The target, a Roadblock/LAMTOR2 domain-containing protein from a Candidatus Heimdallarchaeota archaeon, offers a site where acidic and basic side chains lie among aromatic rings. A binder must cover the nonpolar surface while satisfying the surrounding charges. Here the binder is a nanobody. All structures and changes in binding are computed, and none has been checked by experiment.

Target: MGNPEAAFDKVLKKRLAKSNISRSEALSIILFELKKKSNFLSCVLTDNNGLLMAEDLHPQDNRDNFSATSGLITDTAEKLSDYLGVGGVSLSYFVTQTNIIWMKSIYLPDCNVRLILLAVKRNSLLTKMPKSTLKLLGKEKVFIPSLLEVASKYIRDFCDE

Starting nanobody: QVQLQESGGGLVQAGGSLRLSCAASERDPGVDTMGWFRQAPGREREFLAQISWIRGRAYYAESVKDRTTISRDNAKNTVYLEMNNLNADDTGIYFCAAMRFDDSRRKRIPLYWGQGTQVTVSS

Numbering is sequential along each chain rather than by an antibody scheme. Mutations are always in the nanobody.

## Design 1

In the starting design, CDR1's P29 rests against target E5, A6 and D9, and CDR2's S52 hydrogen-bonds to target D157. What does P29->V/S52->R do?

Prediction: Binding is expected to strengthen, and both mutations are kept. V29 preserves proline's contacts, including a backbone hydrogen bond to target K153. R52 forms a salt bridge with target D110, which nanobody Y59 now hydrogen-bonds. Engaging this acid may explain the gain, though neither mutation is tested alone.

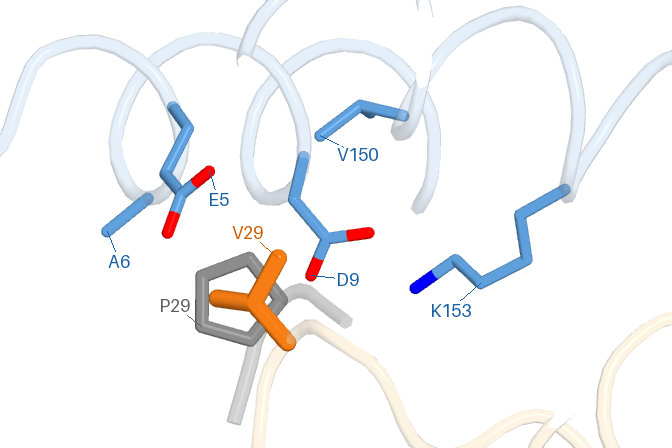
P29->V beside target E5, A6, D9 and K153, with the old side chain gray, the new one orange and the target blue. The close-ups each come from a single predicted structure, whose polar contacts are dashed; only those that persist from model to model count as bonds in the text.

## Design 2

In CDR2, R55 touches target F158 and pairs with E161, while Y59 hydrogen-bonds to target D110. How does R55->K/Y59->G compare with design 1?

Prediction: It is expected to be a weaker binder. K55 contacts target D157 and F158 but loses the E161 salt bridge, and G59 makes no lasting contact. Either loss could be responsible.

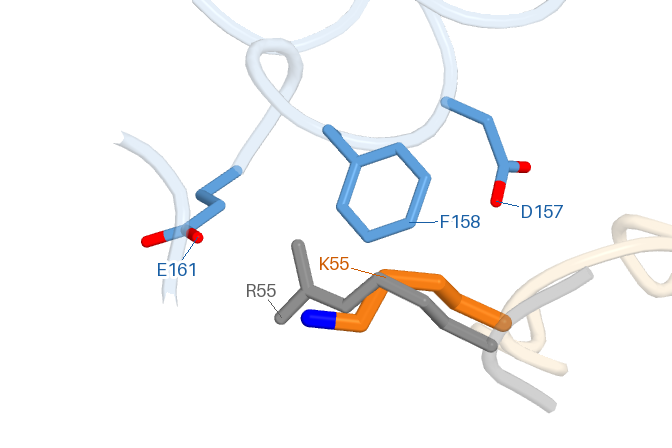
R55->K with target D157, F158 and E161.

## Design 3

Design 1's R55 bridges to target E161, and its CDR3 residue F101 lies against target Y107, P109 and R156. What follows from R55->H/F101->Y?

Prediction: The pair is predicted to diminish binding sharply, leaving no reliable pose. Histidine is shorter and mostly neutral, so probably cannot replace the salt bridge, while tyrosine's hydroxyl may suit the patch poorly.

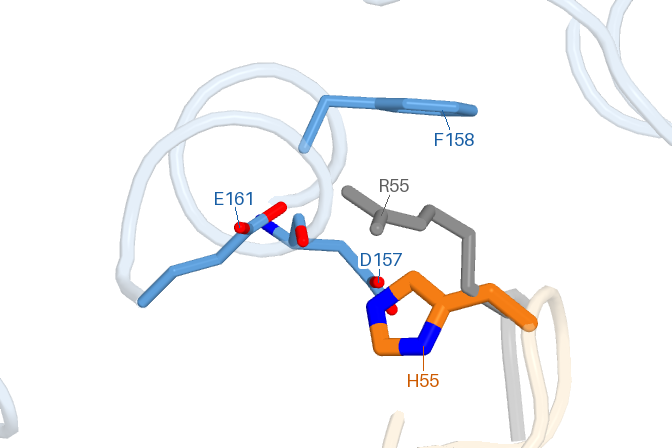
R55->H overlaid on the earlier pose, with target D157, F158 and E161.

## Design 4

CDR1's R27 sits near the like-charged target K13, and F101 covers target Y107, P109 and R156. Does R27->Y/F101->Q improve on design 1?

Prediction: A much weaker binder is expected. Y27 hydrogen-bonds to target D9 and K153, but Q101 retains only P109 and R156. Losing the aromatic contact with Y107 plausibly outweighs the new bonds.

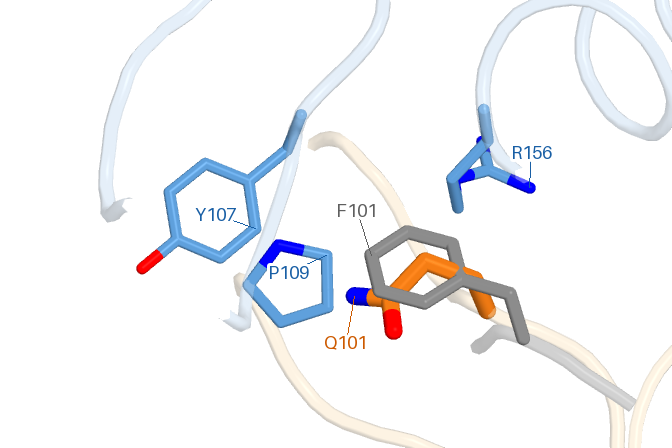
F101->Q with target Y107, P109 and R156.

## Design 5

V29 lies against target E5, A6 and D9, while CDR3's R108 is near target R156. What does V29->D/R108->K do to design 1?

Prediction: It is predicted to diminish binding greatly, and no dependable pose emerges. Lysine preserves the charge at 108, so the likelier culprit is an aspartate placed beside the target's acids.

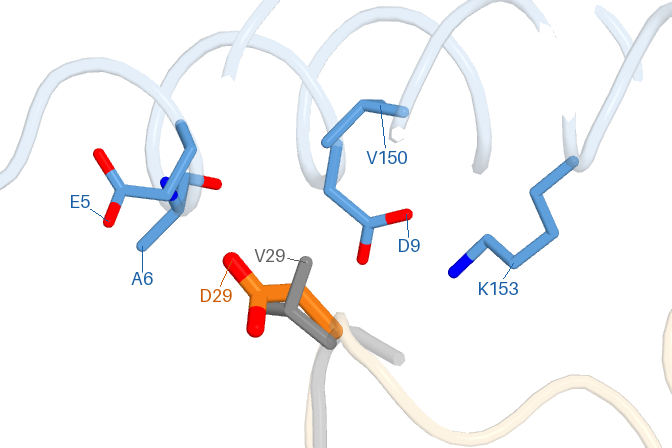
V29->D with target E5, A6, D9 and K153.

## Design 6

CDR2's I54 nestles against target Y154, D157 and F158, and CDR3's D103 forms a salt bridge with target K104. How does I54->K/D103->Y fare against design 1?

Prediction: Expected binding is far weaker, with the placement uncertain. Lysine brings charge to an aromatic patch and tyrosine removes a salt bridge, so either could be harmful.

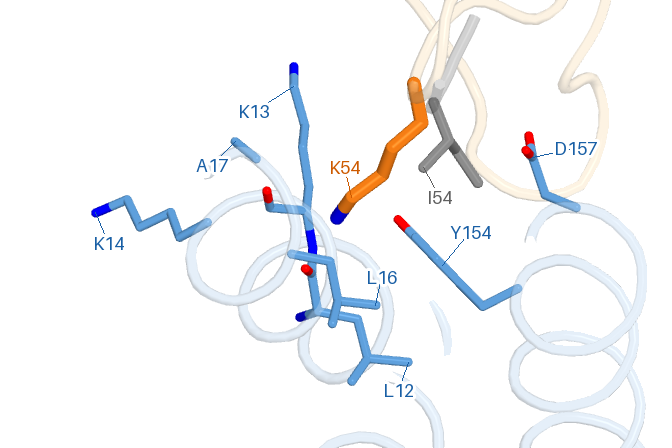
I54->K overlaid on the earlier pose, with target residues including K13, Y154 and D157.

## Design 7

In design 1, R55 pairs with target E161, R57 bonds to target D160's backbone, Y59 contacts target D110, and R106 leans on target Y107. What about R55->S/R57->V/Y59->W/R106->K?

Prediction: This is expected to be a much weaker binder, without a trustworthy pose. Removing positive charge opposite the target's acidic tail is a plausible cause, but the mutations cannot be separated.

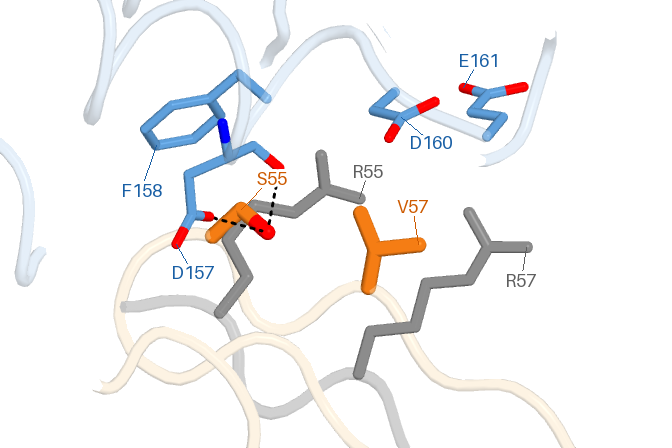
R55->S/R57->V with target D157, F158, D160 and E161.

## Design 8

I54 covers target Y154, D157 and F158, and Y59 hydrogen-bonds to target D110. What does I54->S/Y59->N do to design 1?

Prediction: The change is predicted to diminish binding severely, and the model finds no convincing arrangement. Both replacements are smaller and polar, and serine probably leaves the target's rings poorly covered.

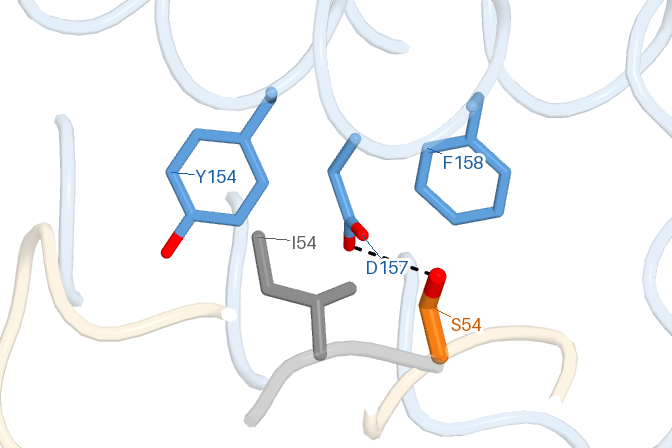
I54->S with target Y154, D157 and F158.

## Design 9

V29 meets the target helix at E5, A6 and D9, and F101 meets target Y107, P109 and R156. Does V29->W/F101->W improve on design 1?

Prediction: Binding is expected to be far weaker, with no settled pose. Both positions remain hydrophobic, which suggests that tryptophan is too bulky for at least one.

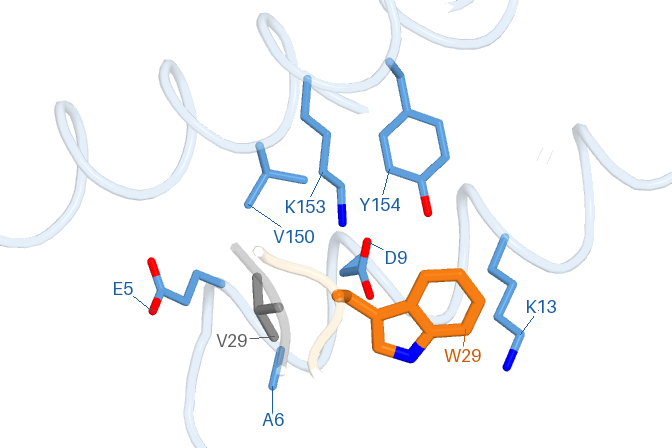
V29->W overlaid on the earlier pose, with target residues including A6, D9 and K153.

## Design 10

In design 1, CDR1's V31 grazes target K153, D32 rests against it, R52 pairs with target D110, and CDR3's S104 has no persistent contact. What does V31->S/D32->E/R52->T/S104->A do?

Prediction: It is predicted to boost binding and becomes the best design so far. E32 forms a salt bridge with target R156, perhaps through its longer reach. The backbones of S31 and I54 hydrogen-bond to target K153 and D157, respectively. T52 only brushes D157 and A104 stays clear. Credit cannot be assigned, but the salt bridge from 52 to D110 appears dispensable.

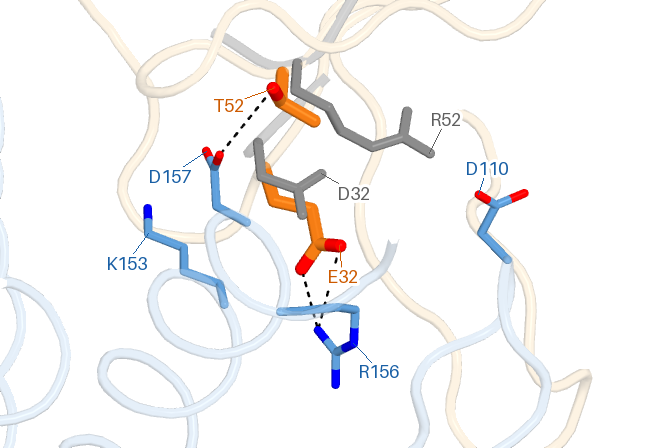
D32->E/R52->T with target D110, K153, R156 and D157.

## Design 11

Now S31 bonds to target K153, T52 skims target D157, Y59 touches target D110, and F101 lies on target Y107, P109 and R156. How does S31->Y/T52->V/Y59->F/F101->Y compare with design 10?

Prediction: A far weaker binder is expected, and its pose is unresolved. F101->Y recurs from design 3, casting suspicion on the added hydroxyl without isolating it.

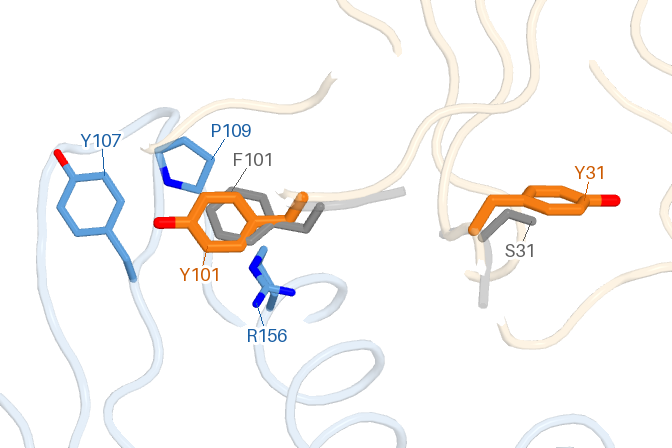
F101->Y/S31->Y with target Y107, P109 and R156.

## Design 12

In design 10, CDR1's G30 makes no stable contact and S31's backbone bonds to target K153. What follows from G30->R/S31->V?

Prediction: This is expected to be a stronger binder, and it becomes the best design so far. R30 does not engage the target, and the restored V31 scarcely reaches K153, so their contacts do not explain the gain. The effect may be indirect, since nanobody R57 gains a salt bridge with target D157 and contact with D160.

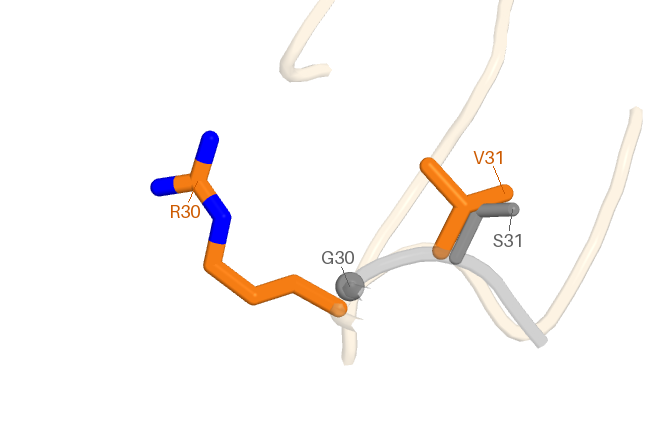
S31->V/G30->R, with no target residue near enough to be drawn.

## Design 13

In design 12, D103 pairs with target K104 and R156, touches target I106 and bonds to target Y107's backbone. Nanobody A104 grazes target G88 and S90. What does D103->Y/A104->N do?

Prediction: It is predicted to diminish binding drastically, with no credible pose. As in design 6, tyrosine removes a carboxylate that seems well matched to its basic neighbors.

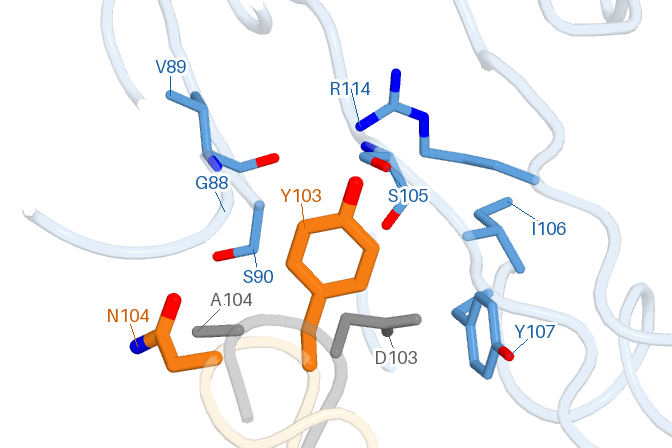
D103->Y/A104->N overlaid on the earlier pose, with target residues including G88, S90, I106 and Y107.

## Design 14

I54 contacts target Y154 and F158 and bonds through its backbone to D157, while D103 bridges target K104 and R156. How does I54->N/D103->I compare with design 12?

Prediction: Expected binding falls steeply, and no firm pose is found. A polar group now faces the rings and a nonpolar one faces the charges, so both are probably mismatched.

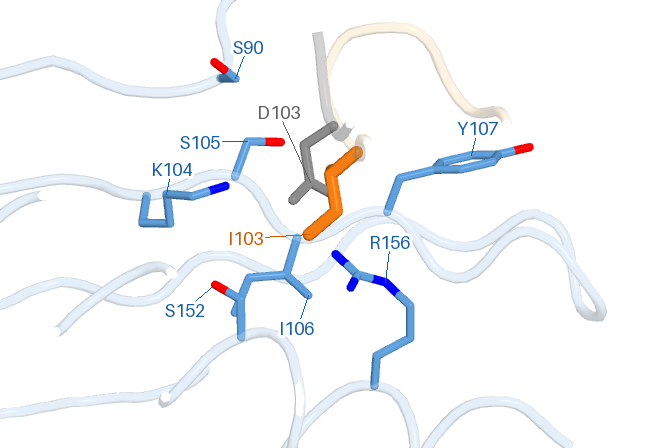
D103->I with target residues including K104, Y107 and R156.

## Design 15

In design 12, T52 hydrogen-bonds to target D157, and F101 sits against target Y107, P109 and R156. What about T52->G/F101->L?

Prediction: It is expected to be a weaker binder. L101 keeps the same neighbors, but G52 loses contact. The backbones of nanobody I54 and R55 release D157, although R55 gains a salt bridge to it. Threonine may help organize CDR2, or leucine may fit less well than a ring.

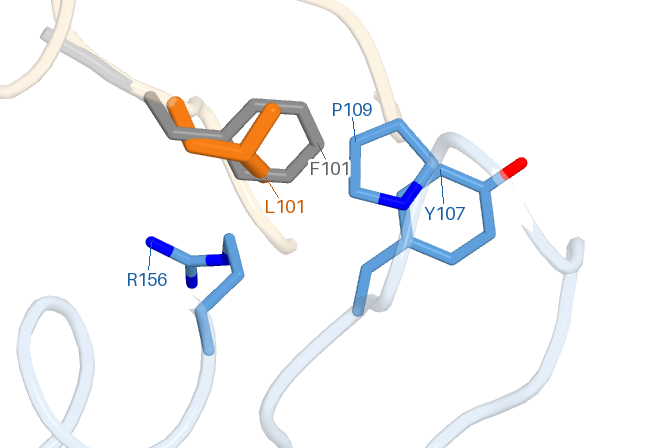
F101->L with target Y107, P109 and R156.

## Design 16

I54 covers target Y154 and F158, R57 grips target R156, D157 and D160, Y59 has no steady partner, and R106 touches target Y107. What does I54->R/R57->H/Y59->L/R106->I do to design 12?

Prediction: The set is predicted to diminish binding greatly, and the pose moves. R54 pairs with target D157 but leaves Y154. H57 and L59 make no lasting contact, while nanobody I106 still touches Y107. T52 also loses D157, suggesting that the new salt bridge cannot compensate for a disrupted CDR2.

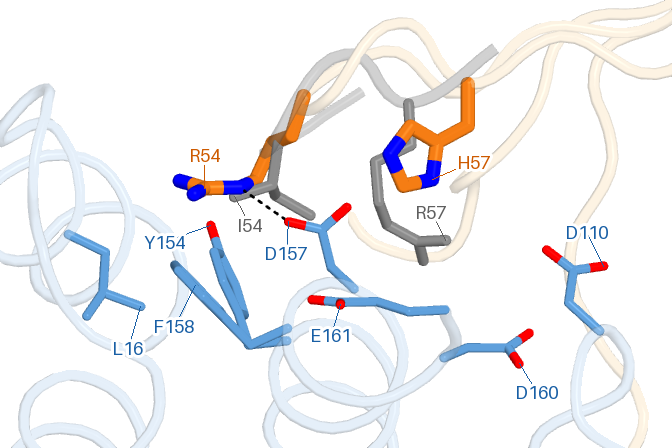
I54->R/R57->H with target residues including Y154, D157, F158 and D160.

## What the predictions favor

Design 12 is the best overall and is expected to be a much stronger binder than the start. It carries P29->V/G30->R/D32->E/S52->T/S104->A.

Final nanobody: QVQLQESGGGLVQAGGSLRLSCAASERDVRVETMGWFRQAPGREREFLAQITWIRGRAYYAESVKDRTTISRDNAKNTVYLEMNNLNADDTGIYFCAAMRFDDARRKRIPLYWGQGTQVTVSS

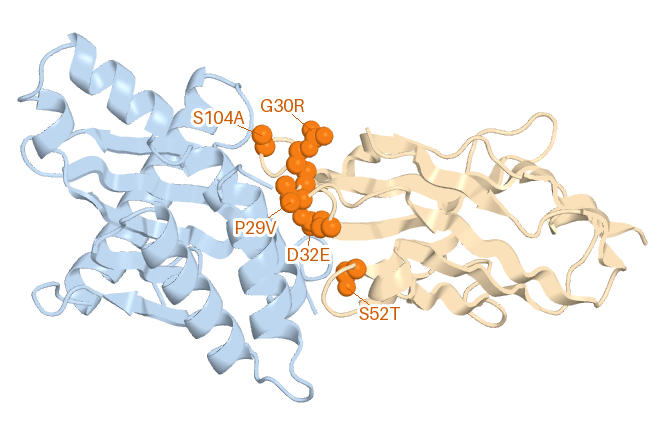
The final complex, with the target pale blue, the nanobody pale orange and side chains that differ from the start as orange spheres.

Because mutations always come in combinations, preferences at single positions remain inferences. The predictions favor a compact nonpolar residue at nanobody position 29 against target A6 and D9, isoleucine at 54 against target Y154 and F158, and phenylalanine at 101 against target Y107, P109 and R156.

Around these, they favor complementary charges: E32 for target R156, D103 for target K104 and R156, and R55 and R57 for the acidic stretch from target D157 to E161. Threonine at 52 supplies a hydrogen bond to D157.

They disfavor acid or great bulk at 29, polar or charged residues at 54, substitutes for phenylalanine at 101, loss of the carboxylate at 103, and shorter replacements for the arginines at 55 and 57.